# Designing a minibinder against PhoB

The target comes from the Bacteroidota protein PhoB, the transcriptional regulator of the phosphate regulon. Its binding site centres on a helix rich in charged residues and the loop leading into it.

Target sequence: MFISKIHSIERRLNNDKDLNNLIEIKNITINPEKFEVLNDGNPLVLPRKEFEILYELAKHPGKVYTRDELLDKVWGNDIYVGERTIDVHIRKLREKLGNDLIQTIKGIGYKINA

Starting binder, 85 residues: SFKEAEKEFEKYLKKNPDNPEADAALYFVITLIEKNYIDEARKMFNKYVKDKKKALKEVKKLAKDEDDEDVKEALESFIKAIEAQ

Predicted complex (target, then binder):
């Protein structure tokens, strides 16, 4: 059926788009559409804010994000937490992912090592 | 005041529904310390933080790595207050 073939093609294109949105850095795979993280191929469950911080850093490897930028992007304009909340979340990410992925830039903020 | 801090904590919980209450309490305590509301932070810690030993350990790690002298002093003052009680 011609219409059935068109729908099948549309589903494949959408699946390819999901695969093309994956971020792979070192041993980590991030799927932002599914909120999934694989560490050495193994599923890793992250609290929402830890995932959102990781994803923000991963979008621009090598870019240094200030604590205030991360607060704004992850918590938004109605922020009830101070900048040191970012430091706690980064520590928790390091506990789960190791110390080599996220670099501290003293006095400035954080980046992901490409 | 502590009562005002409790009202702000409740607002924080509503704005952050995906954050477990135990983690939320610690993050809010750290925010109070950063703003130098040490007595409110101590009372909030005592009332809402369930694993106090783990939480205090996190605060000590923050203080060790802190570059801002005013924030470092506030963190250390909080630690001292908790350990004295």
């Amino acid at each position: 059926m011609f219409i059935s073939k068109i729908h099948s093609i549309e589903r494949r294109l959408n699946n390819d788009k999901d695969l093309n949105n994956l971020i792979e850095i070192k041993n980590i795979t991030i799927n932002p559409e599914k909120f999934e993280v694989l560490n050495d191929g193994n599923p890793l469950v992250l609290p929402r804010k830890e995932f959102e911080i990781l994803y923000e850093l991963a979008k621009h490897p090598g870019k240094v994000y200030t604590r205030d930028e991360l607060l704004d992007k992850v918590w938004g304009n109605d922020i009830y937490v101070g900048e040191r909340t970012i430091d706690v979340h980064i520590r928790k990410l390091r506990e789960k992912l190791g110390n080599d992925l996220i670099q501290t830039i003293k006095g400035i903020g954080y980046k992901i090592n490409a | 005041s502590f009562k005002e801090a409790e009202k702000e904590f409740e607002k924080y919980l509503k704005k952050n529904p995906d954050n477990p209450e135990a983690d939320a309490a610690l993050y809010f305590v750290i925010t109070l310390i950063e703003k130098n509301y040490i007595d409110e932070a101590r009372k909030m810690f005592n009332k809402y933080v369930k694993d106090k030993k783990k939480a205090l350990k996190e605060v000590k790690k923050l203080a060790k790595d802190e570059d801002d002298e005013d924030v470092k002093e506030a963190l250390e003052s909080f630690i001292k207050a908790i350990e004295a009680q």

All structures and binding outcomes here are computed, and none has been measured.

## The binder's fourth helix and the following loop

The binder's Glu58 forms a salt bridge with target Arg91 and lies near target Glu95. Does E58D do anything to binding? Yes, it is predicted to weaken it greatly, and no reliable complex emerges. Aspartate keeps the charge but is one carbon shorter, so reach may matter.

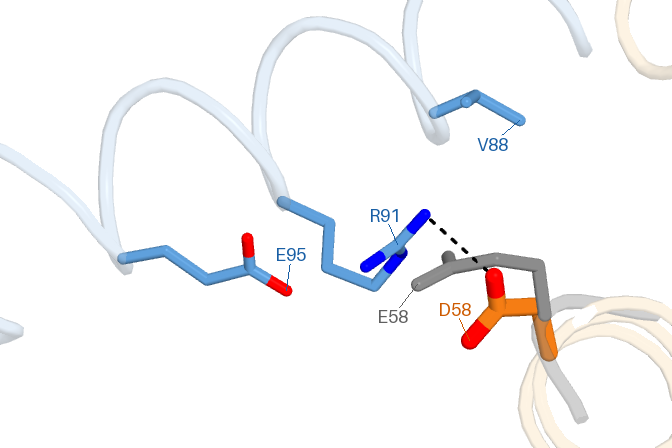
E58D near target Val88, Arg91 and Glu95, with the old side chain gray, the new one orange and target residues blue. Here and below, any dashes link polar atoms that lie close in one sampled model; the description keeps to bonds found in a majority of the models.

Binder Glu66 pairs with target Arg84, close to target Asp87. Would skipping E66P mean missing a better binder? No, predicted binding falls sharply, leaving the binder's placement uncertain. Proline removes the negative charge and restricts the loop's backbone, and either could be responsible.

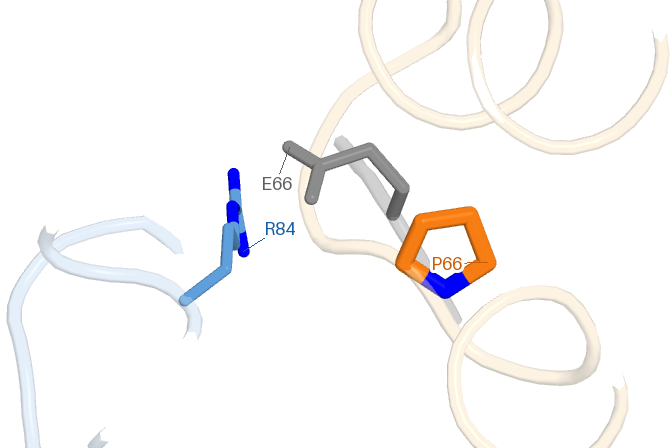
E66P near target Arg84.

## The binder's first, second and fourth helices

Binder Glu8 only grazes target Tyr80. How does E8A compare with the running best, still the starting design? It is predicted to bind better and becomes the running best. Ala8 has no lasting target contact, so the gain may come from removing a charge beside the aromatic ring, or from alanine's preference for helices.

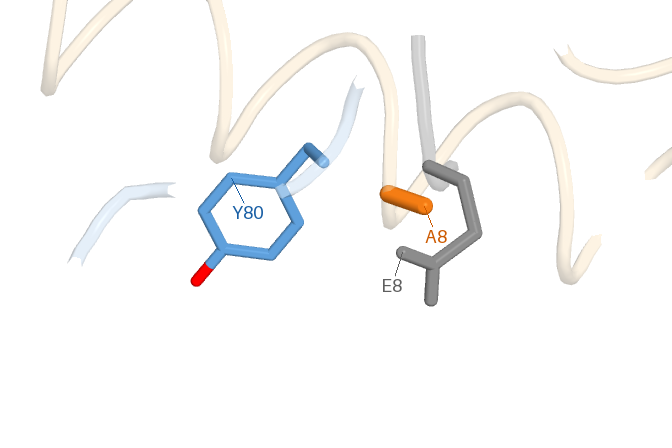
E8A near target Tyr80.

Binder Ala25 makes no stable contact with the target, while Glu58 pairs with target Arg91. Does A25G+E58D tend to improve or spoil binding? It spoils it in the prediction. Gly25 stays clear of the target, and Asp58 only brushes target Val88, Arg91 and Lys92, as contacts around target Tyr80 shift. A lost salt bridge or a helix loosened by glycine could contribute, but the effects cannot be separated.

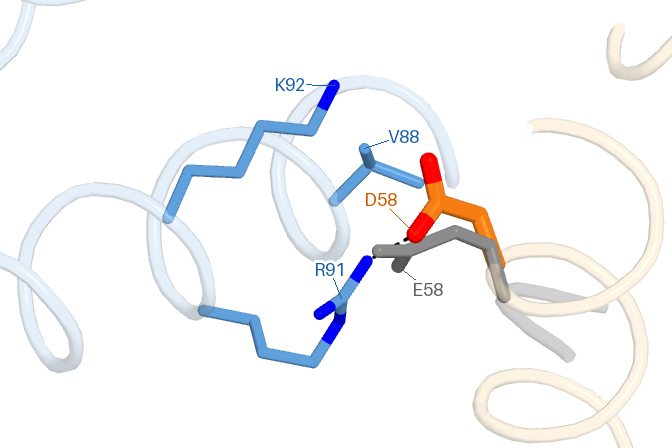
E58D near target Val88, Arg91 and Lys92.

Does E58D alone, shortening the binder's partner for target Arg91, do anything now that Ala8 is in place? Yes, modelled binding weakens. Asp58 still bridges to Arg91, while elsewhere binder Lys15 loses its bridge to target Asp78 and a few other contacts form. The shorter side chain may need the binder to sit differently.

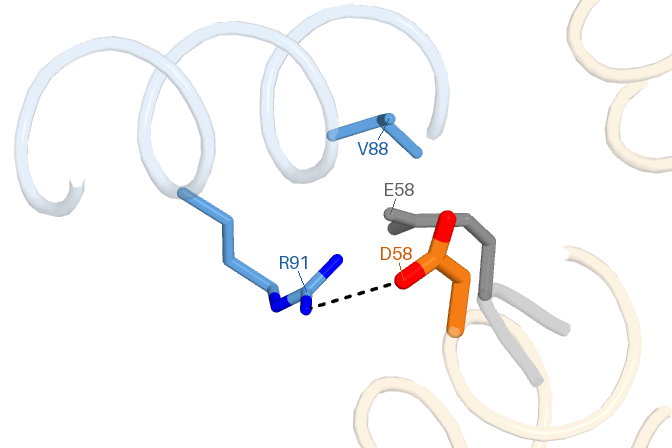
E58D near target Val88 and Arg91.

Binder Lys11 rests against target Tyr80. Would leaving out K11D mean missing an improvement? No, binding is expected to be far worse, with no dependable binding arrangement. Lysine's long chain can lie along an aromatic ring, whereas aspartate is short, oppositely charged and less suited to a helix, any of which might explain the loss.

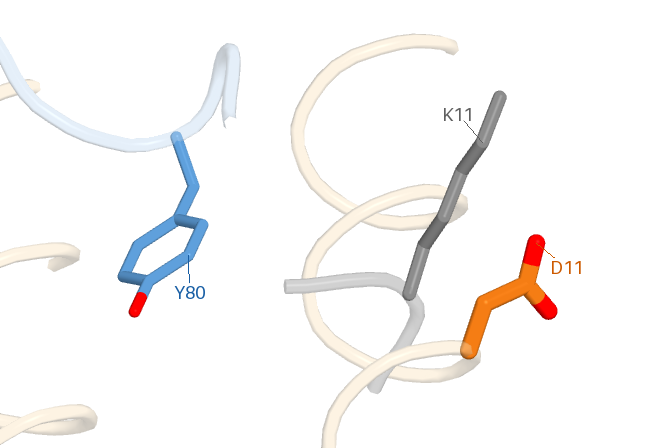
K11D near target Tyr80.

Binder Leu62 sits against target Val88. How does L62F measure up to the running best? It is predicted to fall far short, and the complex cannot be modelled with confidence. Phenylalanine is also hydrophobic, but its rigid ring probably needs more room than the target helix leaves.

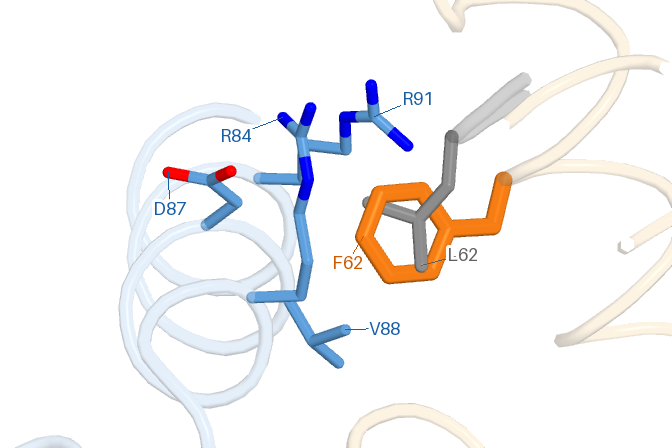
L62F near target Arg84, Asp87, Val88 and Arg91.

Binder Tyr27 touches target Thr85, Val88 and His89, while binder Lys61 lies against target Arg91 and pairs with target Glu95. Does Y27L+K61F help or harm binding? It is predicted to help, and both mutations join Ala8 in the running best. Leu27 touches the same three residues, and Phe61 stays on Arg91 without the salt bridge. Leucine may fit more neatly, and a ring may suit arginine better than another positive charge does, but this mutant cannot divide the credit.

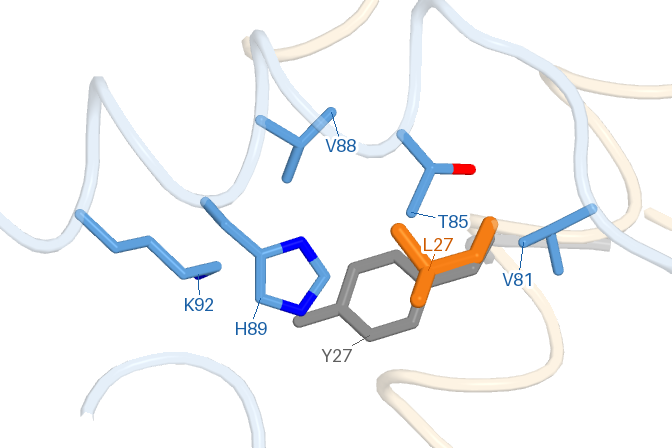
Y27L near target Val81, Thr85, Val88, His89 and Lys92.

Binder Glu34 lies against target Gly82, hydrogen-bonds to the backbone of target Glu83 and Arg84, and forms a salt bridge with Arg84. Does E34Y change binding at all? Yes, predicted binding is much weaker, with no trustworthy placement. A carboxylate suits the exposed backbone NH groups at the start of a helix, and bulky, neutral tyrosine probably cannot replace it.

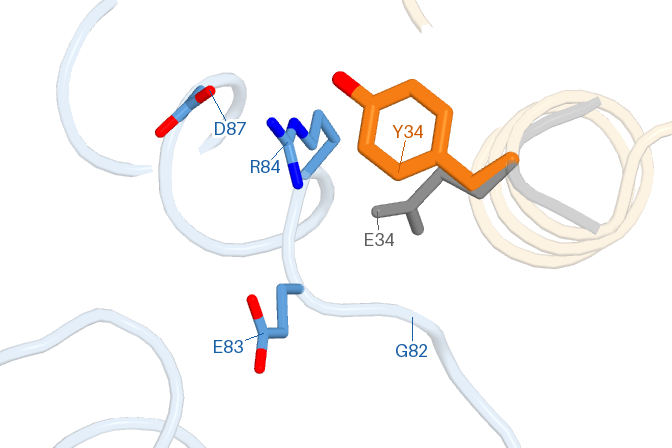
E34Y, laid onto the earlier design's pose, near target Gly82, Glu83, Arg84 and Asp87.

Binder Leu62 now contacts both Asp87 and Val88 of the target. Would passing over L62W cost us a stronger binder? No, computed binding drops steeply and no convincing complex forms. With phenylalanine faring similarly, the likely lesson is that this spot is too tight for aromatic side chains.

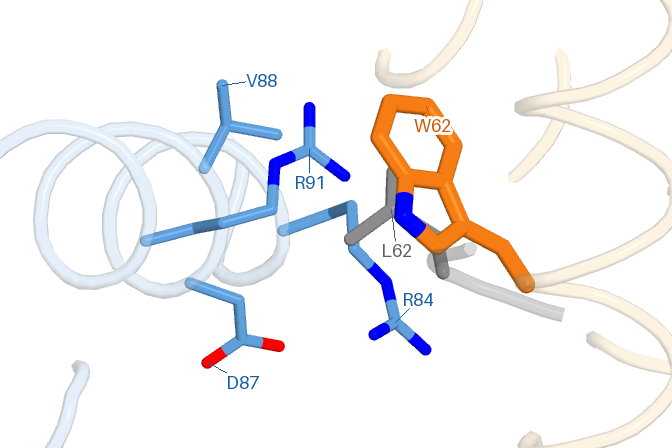
L62W near target Arg84, Asp87, Val88 and Arg91.

Binder Phe61 lies on target Arg91. How does the reversion F61K compare with the running best? It is predicted to underperform. Lys61 still touches Arg91 and regains the bridge to target Glu95, while contacts around target Tyr80 rearrange. This isolates a benefit of Phe61, perhaps because a ring against arginine is worth more here than an exposed salt bridge.

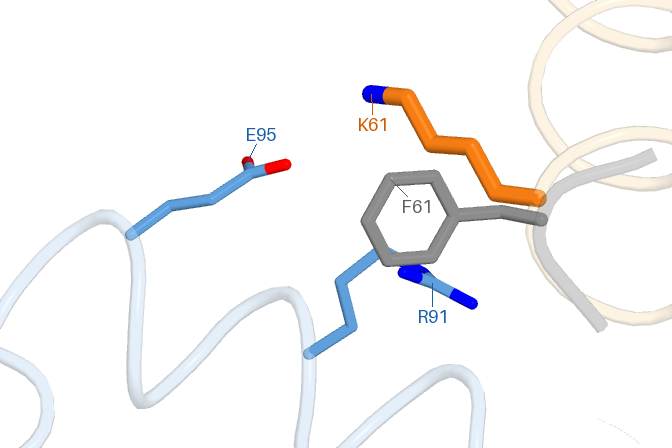
F61K near target Arg91 and Glu95.

Binder Ala8 scarcely reaches target Tyr80, and binder Ile30 leans on target Arg84. Does A8T+I30M improve or spoil binding? The prediction is that it spoils it. Thr8 now touches Tyr80 and Met30 stays on Arg84, but binder Asp18 and Leu62 lose contact with target Arg48 and Val88, respectively. Threonine's poorer fit to helices or methionine's flexibility might be the cause, though neither is tested alone.

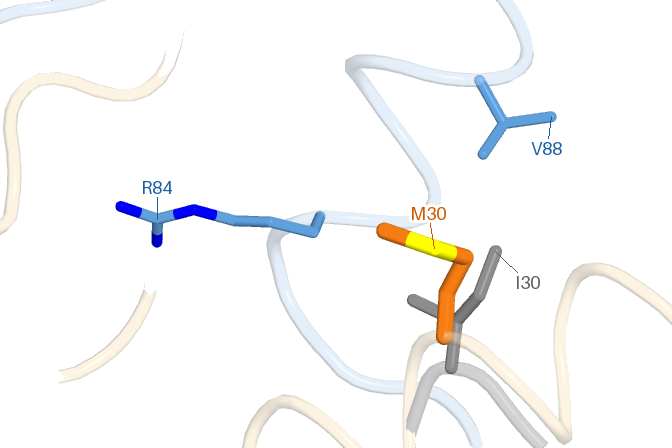
I30M near target Arg84 and Val88.

Binder Ala5 has no persistent contact with the target. Does A5M do anything to binding? Yes, it is predicted to strengthen it, and Met5 is carried into the running best. Met5 and Ala8 now meet target Ile79, binder Phe9 meets target Tyr80, and binder Thr31 hydrogen-bonds to the Tyr80 backbone. Binder Lys11 leaves Tyr80, and binder Tyr12 leaves target Trp75 and Val81. The longer hydrophobic side chain probably helps the first helix settle against the target loop.

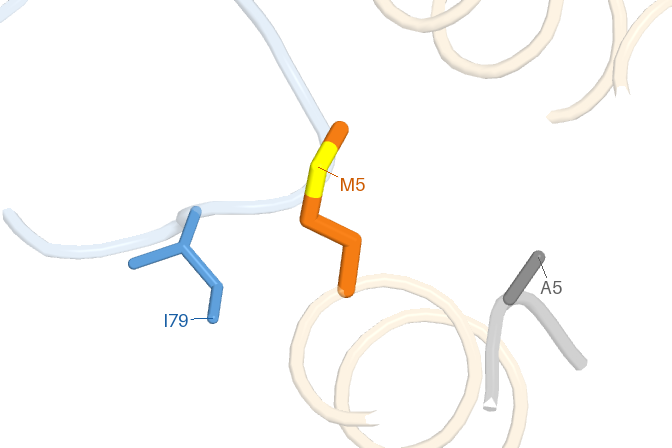
A5M near target Ile79, with the old binder laid onto the new pose.

## In and around the binder's fourth helix

Neither Lys54 nor Val59 of the binder holds a contact with the target. Would omitting K54E+V59A mean missing a better binder? No, it is predicted to bind about the same and is not kept. Both new residues stay off the target, which probably explains the tolerance, although binder Ile30 loses contact with target Arg84.

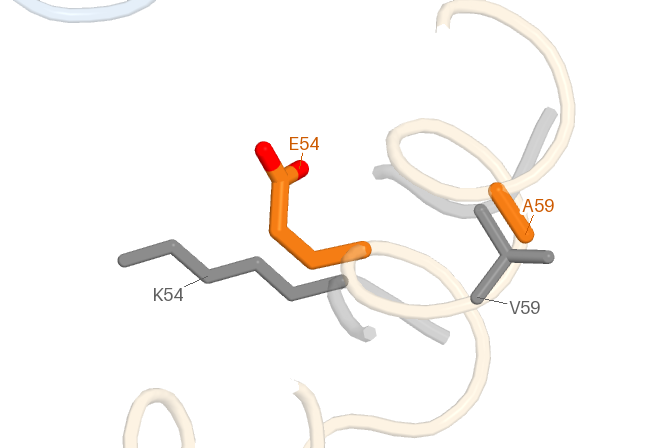
K54E+V59A, with no target residue close enough to draw.

How does K54E alone, reversing a binder charge that has no regular target partner, compare with the running best? It probably matches it, according to the model, and is not adopted. Glu54 finds no partner either, so charge seems to matter little here.

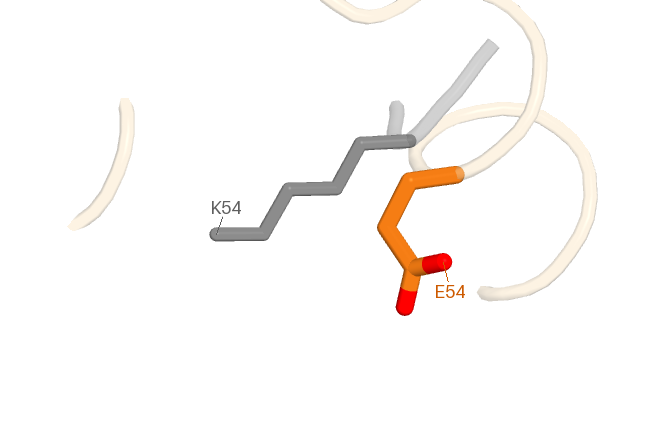
K54E, with no target residue near enough to show.

Binder Glu58 now bridges to both Arg91 and Lys92 of the target. Does E58D help or harm binding in this setting? It is predicted to harm it. Asp58 keeps both salt bridges, so the contacts do not explain the decline. Glutamate may offer better geometry or a more stable helix.

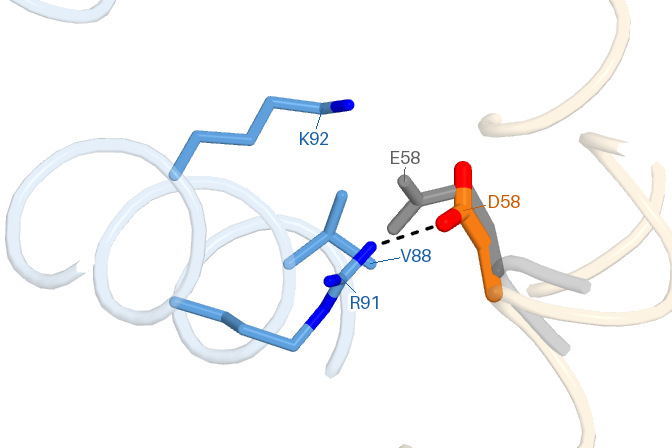
E58D near target Val88, Arg91 and Lys92.

## The loop between the binder's first and second helices

Binder Glu21 makes no sustained contact with the target. Does E21D affect binding at all? Not really: it is neutral in the prediction, and the running best stands. Asp21 also stays off the target, and shortening an acid in this loop probably disturbs little.

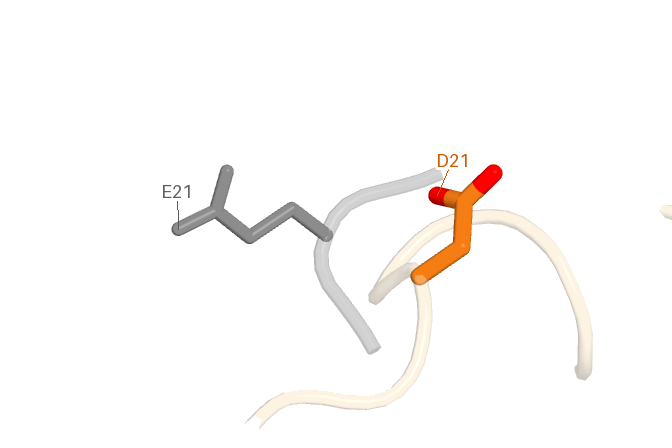
E21D, with no target residue close enough to draw.

## The whole interface

The best design overall carries A5M+E8A+Y27L+K61F. It is predicted to bind far better than the starting design, with a confidently modelled interface.

Final binder: SFKEMEKAFEKYLKKNPDNPEADAALLFVITLIEKNYIDEARKMFNKYVKDKKKALKEVKFLAKDEDDEDVKEALESFIKAIEAQ

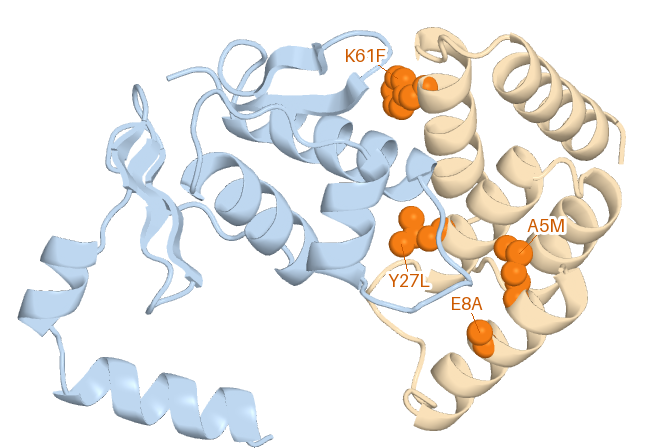
The final complex, with the target pale blue, the binder pale orange and side chains that differ from the start as orange spheres.

What does this target want from a binder? At its loop, the predictions favor hydrophobic cover: binder Met5 and Ala8 on target Ile79, and binder Phe9, Tyr12 and Phe28 on target Tyr80. Binder Thr31 adds hydrogen bonds to the loop's backbone.

Along the target helix, they favor glutamates facing positive charges. Binder Glu34 holds the start of that helix and joins binder Glu66 in pairing with target Arg84, while binder Glu58 pairs with target Arg91 and Lys92. Between these charges, they favor an aromatic ring at binder position 61 against Arg91, and leucine at 62 against target Asp87 and Val88. Binder Leu27 covers target Val81, Thr85 and His89, though its own benefit is not isolated.

In the binder, the predictions argue against aromatics at 62, tyrosine at 34, proline at 66 and aspartate at 11 or 58. The changes tried at 21, 54 and 59, which sit off the final interface, make little predicted difference.